The target is a glycosyltransferase family 2 protein.

Target sequence: MISAVIPAYNEEETIADILERTKKFVDEIIVVDDASSDRTSLIARNLATKVIKNNKNLGQLRSLKRGFTFASGEIIVNLDADGEHNPEDIPKLIKPILENKANLVLGKRETVFIRPSERLIDYLVKLKTGIFYDSGTGFRALRRDLALRLKLEGLCVCGILVLEALKLGARITQIPITTNSSKRNRKILWSHIFQLFYVFKEMIYL

Starting nanobody, numbered sequentially along the chain: QVQLQESGGGLVQPGGSLRLSCAASGTTIRKRILGWYRQAPGKERELVASIFSKRYTIYAESVEGRFTISRDNVKNTLYLQMNSLKPEDTAMYYCRDYYTESWGQGTQVTVSS

Here is the predicted structure of the unmutated complex.
Amino acid sequence: MISAVIPAYNEEETIADILERTKKFVDEIIVVDDASSDRTSLIARNLATKVIKNNKNLGQLRSLKRGFTFASGEIIVNLDADGEHNPEDIPKLIKPILENKANLVLGKRETVFIRPSERLIDYLVKLKTGIFYDSGTGFRALRRDLALRLKLEGLCVCGILVLEALKLGARITQIPITTNSSKRNRKILWSHIFQLFYVFKEMIYL
Amino acid sequence: QVQLQESGGGLVQPGGSLRLSCAASGTTIRKRILGWYRQAPGKERELVASIFSKRYTIYAESVEGRFTISRDNVKNTLYLQMNSLKPEDTAMYYCRDYYTESWGQGTQVTVSS
Repeated sequence: MISAVIPAYNEEETIADILERTKKFVDEIIVVDDASSDRTSLIARNLATKVIKNNKNLGQLRSLKRGFTFASGEIIVNLDADGEHNPEDIPKLIKPILENKANLVLGKRETVFIRPSERLIDYLVKLKTGIFYDSGTGFRALRRDLALRLKLEGLCVCGILVLEALKLGARITQIPITTNSSKRNRKILWSHIFQLFYVFKEMIYL
Repeated sequence: QVQLQESGGGLVQPGGSLRLSCAASGTTIRKRILGWYRQAPGKERELVASIFSKRYTIYAESVEGRFTISRDNVKNTLYLQMNSLKPEDTAMYYCRDYYTESWGQGTQVTVSS
């Protein structure tokens, strides 16, 4: 069984299309609505297998971790509700797991418009690991047993998810994905500065 | 617990066709991730085709367009239709259920002139 875990916050304009397209490739869809103020939850309840609404905005990491605990599938696919990623790429992310070549597969974004603060985090991860990961990608597939062991201690997935997975002995690969025009989120820049604390903490004990 | 039994292997000429079957018992195969794998002499076991979700299929590049994976939920059976067979397709073919990590016993396919 394959589960999709989709965190969402104020995505009423895009969530229906993402859920309809994702349904073709997975057996269950779990939406974690991070206290949206629009119709995100209402729309999601008609299309998802399960909708989990947070009582307040907990952020991406806590929403993702919460969604993993409700997933029943042996393989979990995680993607954003904002239309940046194409669900039609899901089979490409699952294939290395089925081939037993990886337990975590990252959807590698085009590098042209990755924020400098995200690239700094990925560069620090490269210095420790020797590999340049797109650690801030919002599109990935992983084994459920790995997903349940991730603590996700930080402000965003950038650096942390990859470092925690490596510490757990995960085999990680990256697959190029297609990206659409994304809505830029400028507020993340300051959170990336605080994120460095969590990244350095994980790297010390790696 | 799922038990898997492969059949339909044999000796065939290049360009010929075979249909492999994998009968499942002990549970339903509906909503399972199922696949065909093969192991040629001196090589590691490789994915040939997989079916997951409702009807979504993945194929190895070497077999795409020639092989077709399918599932019959009433008969509780997985199939692999193999057309335009080549000598390189010679291997032991295994059925797998990804959930239980169960393997069948295998069925031999030999393509020779």

All structures and binding changes described here come from computational prediction, not from experiment.

## Candidate 1

Ile33 to Leu, Ile58 to Val and Tyr98 to Val were together predicted to weaken binding. In the starting nanobody, Ile33 lay against the target's Met1, Ile2 and Ile75, and Ile58 against its Pro91 and Lys95. Tyr98 covered the target's Glu74, Ile75 and Leu98 and hydrogen-bonded to its Arg143. Valine cannot make that bond, but the variant could not be placed reliably, so the cause remained uncertain.

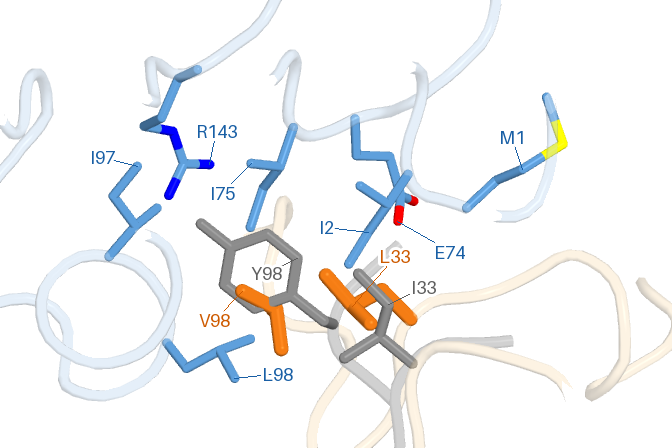
Ile33 to Leu and Tyr98 to Val near Met1, Ile75 and Arg143, with old side chains gray, new ones orange and target residues blue. Each close-up shows one of several predicted models, with close polar atoms joined by dashes; only those that persist from model to model count as bonds in the text.

## Candidate 2

Lys31 to Asn with Phe52 to Ile gave a large predicted gain. In CDR1, Lys31 had only grazed the target, whereas Asn31 formed a backbone-to-backbone hydrogen bond with its Met1. In CDR2, Phe52 had contacted the target's Ile2, Pro91 and Ile94, and Ile52 kept only Ile94. The neighboring Ser53 and Lys54 gained hydrogen bonds to the target's Phe25 backbone and Asp27, respectively, so the smaller side chain may have let the loop settle. This became the working design.

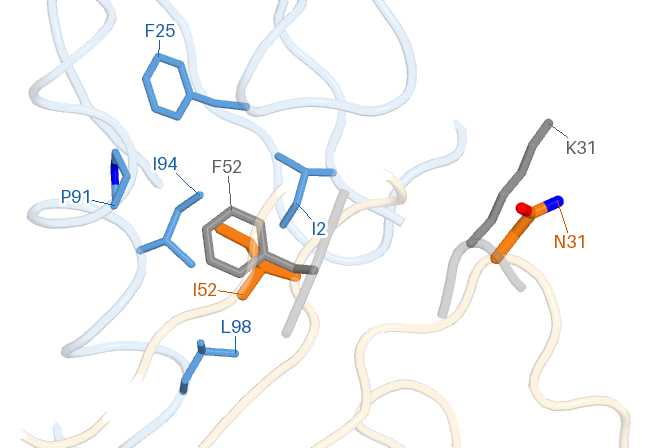
Phe52 to Ile and Lys31 to Asn, with the target's Ile2, Pro91 and Ile94.

## Candidate 3

Predicted affinity was higher with Thr28 to Ser, Tyr56 to Phe and Tyr99 to Asp. Binder residue 28 made no lasting contact either way, and Phe56 rested on the target's Phe25 and Pro91 just as tyrosine had. In CDR3, Tyr99 had only leaned on the target's Glu74, while Asp99 also hydrogen-bonded to its Met1 backbone, a plausible source of the gain. All three mutations were kept.

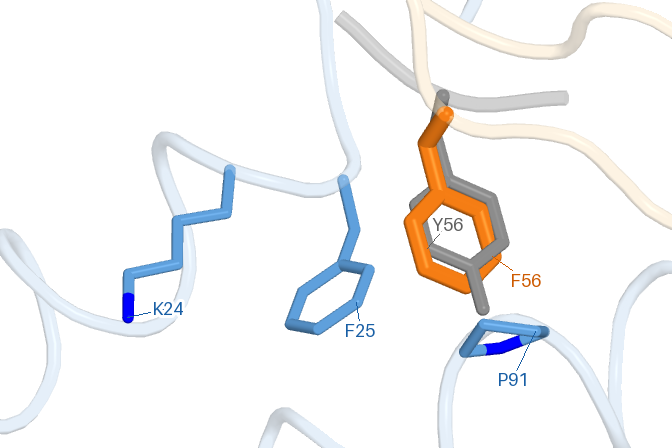
Tyr56 to Phe beside the target's Lys24, Phe25 and Pro91.

## Candidate 4

The calculation disfavored Asn31 to Thr with Phe56 to Trp. Binder residue 31 was by now marginal to the interface with either side chain, and the larger ring met the same target residues, Phe25 and Pro91. Elsewhere, the binder's Ser53 left the target's Val26, and its Arg96 lost a hydrogen bond to the target's Leu98 backbone, suggesting a less comfortable fit.

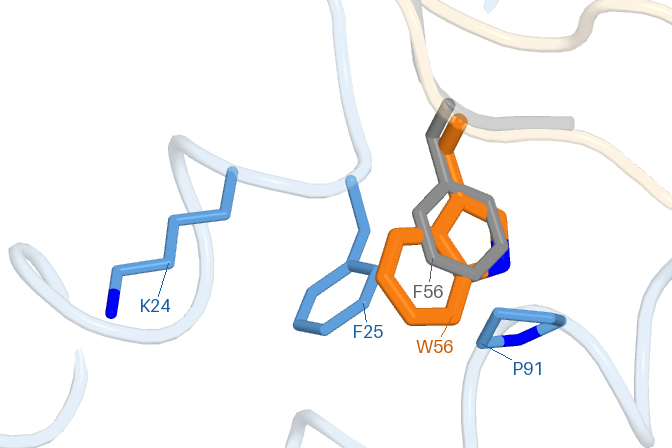
Phe56 to Trp with the target's Phe25 and Pro91.

## Candidate 5

Ile52 to Val with Tyr59 to Asp left predicted affinity about the same. Ile52 had spanned the target's Ile2 and Ile94, but the shorter valine reached only Ile2. Asp59 gained a backbone hydrogen bond to the target's Lys95, which tyrosine had merely brushed. Gains and losses may have cancelled, and the working design stood.

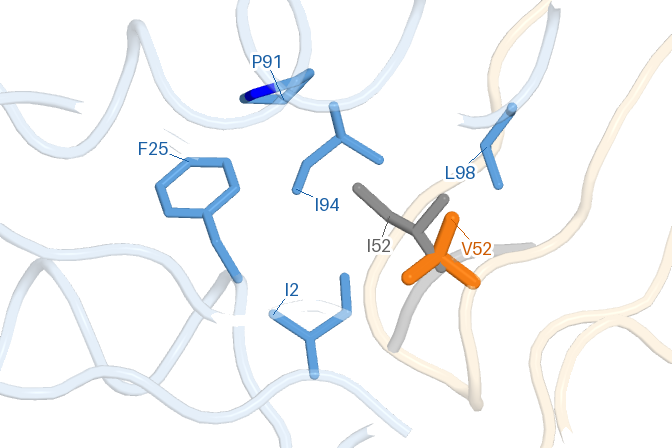
Ile52 to Val near the target's Ile2 and Ile94.

## Candidate 6

Ile33 to Phe and Ser53 to Ile were expected to hurt greatly. Ile33 had fitted against the target's Met1, Ile2 and Ile75, while Ser53 lay along its Phe25 and Val26 and hydrogen-bonded to its Lys24 backbone. Added bulk and the loss of a hydroxyl might have spoiled these fits, but no dependable model of the complex emerged.

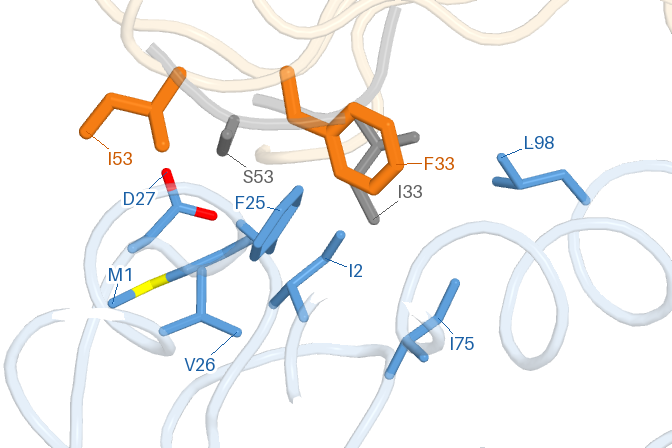
Ile33 to Phe and Ser53 to Ile, with the target's Met1, Ile2, Phe25 and Val26.

## Candidate 7

Arg32 to His and Asp99 to Ser were predicted to strengthen binding. Arg32 had hardly reached the target, and His32 made no persistent contact. Ser99 preserved the hydrogen bond to the target's Met1 backbone and added one to its Glu74. Replacing a carboxylate with a hydroxyl beside that glutamate probably relieved repulsion too. The binder's Lys54 regained its backbone bond to the target's Asp27, and both mutations joined the working design.

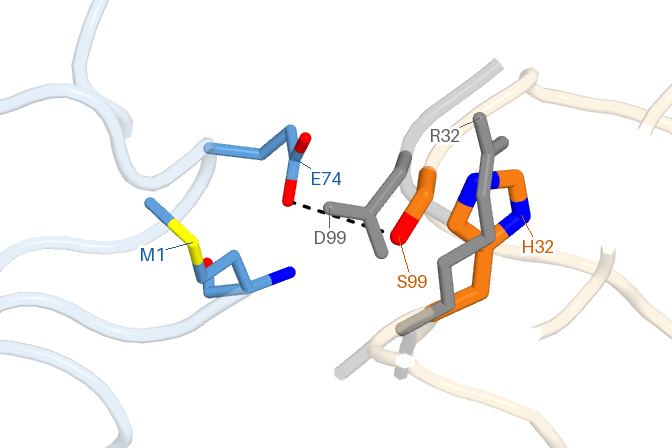
Asp99 to Ser and Arg32 to His, with the target's Met1 and Glu74.

## Candidate 8

A large predicted loss followed Tyr98 to Met with Ser99 to Tyr. Methionine still covered the target's Ile75 and Leu98 but gave up the hydrogen bond to its Arg143. Tyr99 stayed against the target's Glu74 without either of serine's bonds. Nonpolar contact apparently could not replace these polar links.

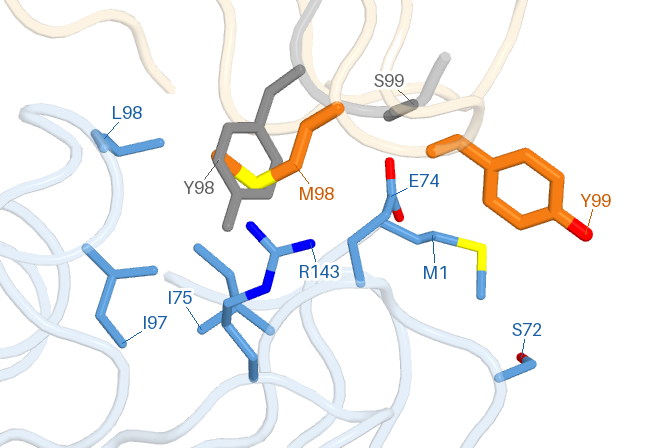
Tyr98 to Met and Ser99 to Tyr near the target's Glu74, Ile75 and Arg143.

## Candidate 9

Predicted affinity was far lower with Ile33 to Trp, Ser53 to Ala and Lys54 to Tyr. The original residues had engaged the target's Met1, Ile2 and Ile75, its Val26, and its Asp27, respectively. Tryptophan may have been too large for isoleucine's place, but the variant's position on the target was too uncertain to tell.

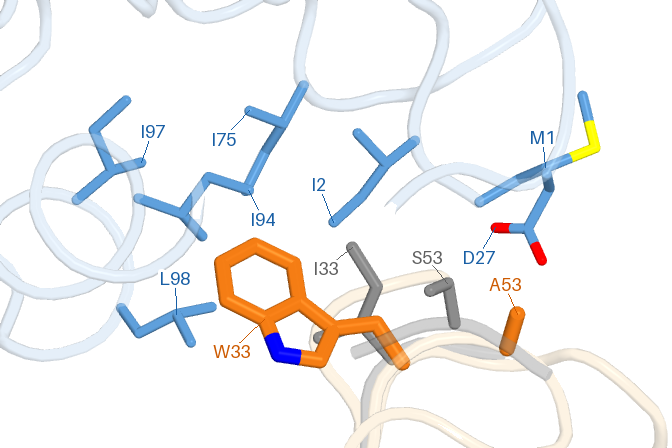
Ile33 to Trp and Ser53 to Ala, laid onto the earlier design's pose, with the target's Met1, Ile2, Asp27 and Ile75.

## Candidate 10

Asn31 to Lys with Ile58 to Glu was strongly disfavored by the calculation. Asn31 had only skimmed the target's Met1, whereas Ile58 had rested on its Pro91. A carboxylate would suit that nonpolar ring poorly, even with the target's Lys95 nearby, though no trustworthy binding arrangement was found to support this reading.

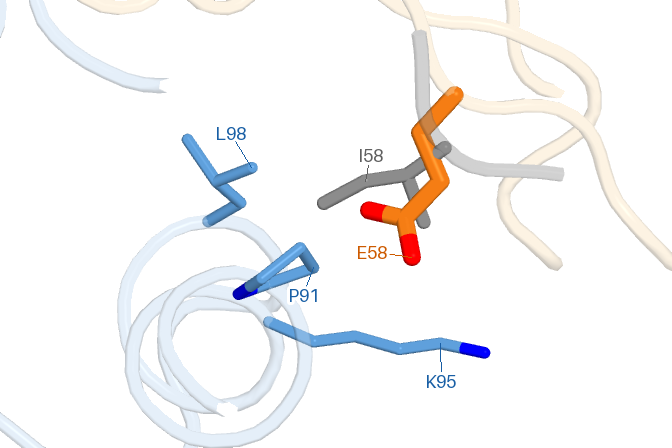
Ile58 to Glu near the target's Pro91, Lys95 and Leu98.

## Candidate 11

Ser53 to Leu and Tyr59 to Leu were predicted to weaken binding greatly. Binder residue 59 remained peripheral. Where serine had touched the target's Val26, Leu53 spread across its Phe25, Val26 and Asp27, and the binder's Lys54 lost its backbone bond to Asp27. The extra bulk may have pushed CDR2 out of position.

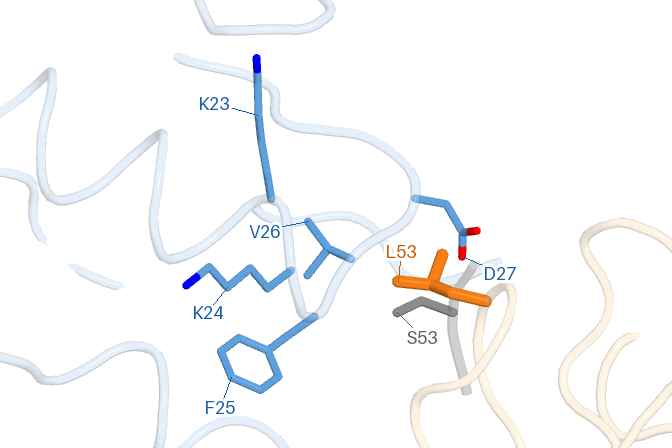
Ser53 to Leu beside the target's Phe25, Val26 and Asp27.

## Candidate 12

Ile33 to Leu with Ser99 to Lys produced a predicted loss. Leu33 kept the target's Ile2 and Ile75 but traded its Met1 for its Leu98. Lys99 lay against the target's Glu74 without forming a salt bridge, and both of serine's hydrogen bonds vanished. Opposite charge alone seemed insufficient here.

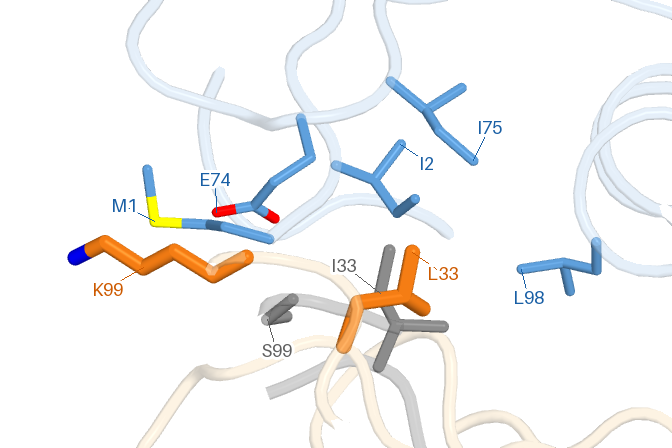
Ile33 to Leu and Ser99 to Lys, with the target's Met1, Ile2, Glu74 and Ile75.

## Candidate 13

Tyr98 to Leu and Ser99 to Asp were expected to hurt. The new leucine touched the target's Ile75 and Arg143 but could not hydrogen-bond as tyrosine had. Asp99 kept the bond to the target's Met1 and lost the one to its Glu74. Like charges also drew together, the binder's Arg96 approaching the target's Arg143 and its Glu101 approaching Glu74, which probably added to the cost.

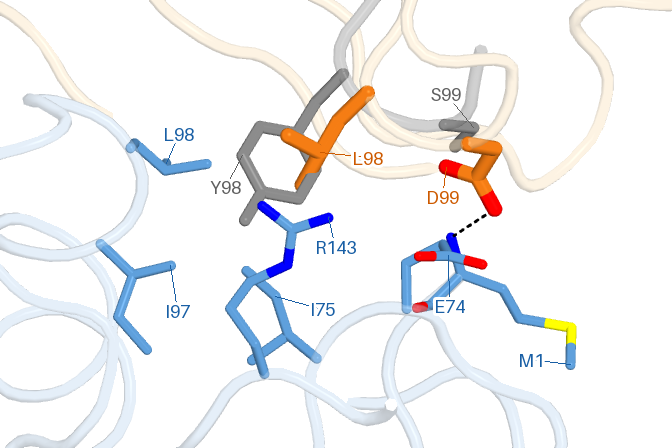
Tyr98 to Leu and Ser99 to Asp near the target's Met1, Glu74 and Arg143.

## Candidate 14

With Ile33 to Leu, Phe56 to Trp and Tyr98 to Trp, predicted affinity fell sharply. Leu33 again left the target's Met1, and Trp56 found no new partners. Trp98 retained the target's Leu98 but lost its Ile75 and Arg143, and the salt bridge from the binder's Glu101 to Arg143 disappeared. An aromatic ring alone apparently did not reproduce tyrosine's fit.

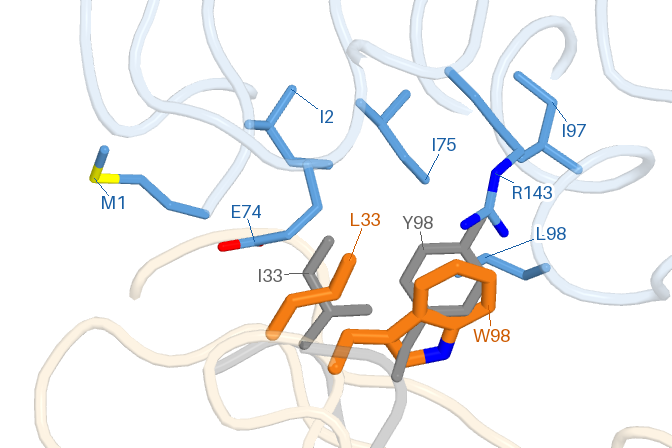
Ile33 to Leu and Tyr98 to Trp, with the target's Ile75, Leu98 and Arg143.

## Candidate 15

Ile58 to Val with Tyr98 to Asn gave a large predicted loss. Val58 no longer reached the target's Pro91. Asn98, though polar, was probably too short to replace tyrosine, losing the target's Ile75 and only brushing its Leu98 and Arg143. The working design was unchanged.

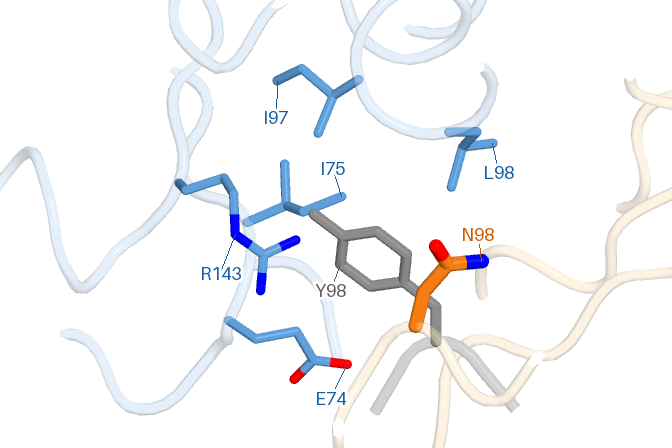
Tyr98 to Asn near the target's Ile75, Leu98 and Arg143.

## The resulting design

The best design was candidate 7, carrying Thr28 to Ser, Lys31 to Asn, Arg32 to His, Phe52 to Ile, Tyr56 to Phe and Tyr99 to Ser. Its interface was confidently modelled, and its predicted affinity was far higher than that of the start.

Final sequence: QVQLQESGGGLVQPGGSLRLSCAASGTSIRNHILGWYRQAPGKERELVASIISKRFTIYAESVEGRFTISRDNVKNTLYLQMNSLKPEDTAMYYCRDYSTESWGQGTQVTVSS

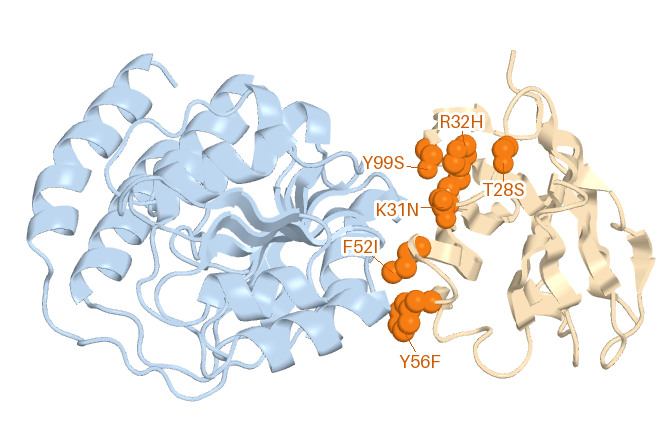
The final complex, with the target pale blue, the binder pale orange and side chains that differ from the start as orange spheres.

## What the target wants

Mutations were always tested in groups, so individual preferences were inferred. The predictions favored moderately sized hydrophobic side chains on the binder: Ile33 against the target's Met1, Ile2 and Ile75, Ile52 against its Ile2 and Ile94, and Phe56 and Ile58 around its Pro91. They also favored a small serine at 53, leaving the Lys54 backbone free to bond to the target's Asp27.

In CDR3, they favored Tyr98, combining nonpolar contact with a hydrogen bond to the target's Arg143, and Ser99, linking the target's Met1 and Glu74. The binder's Glu101 paired with Arg143, while its Arg96 and framework Tyr37 held the target's Leu98 backbone.

The predictions argued against replacing the binder's Ile33 or Tyr98, adding bulk at 53, putting tryptophan at 56, shortening or charging 58, and placing a large or charged residue at 99.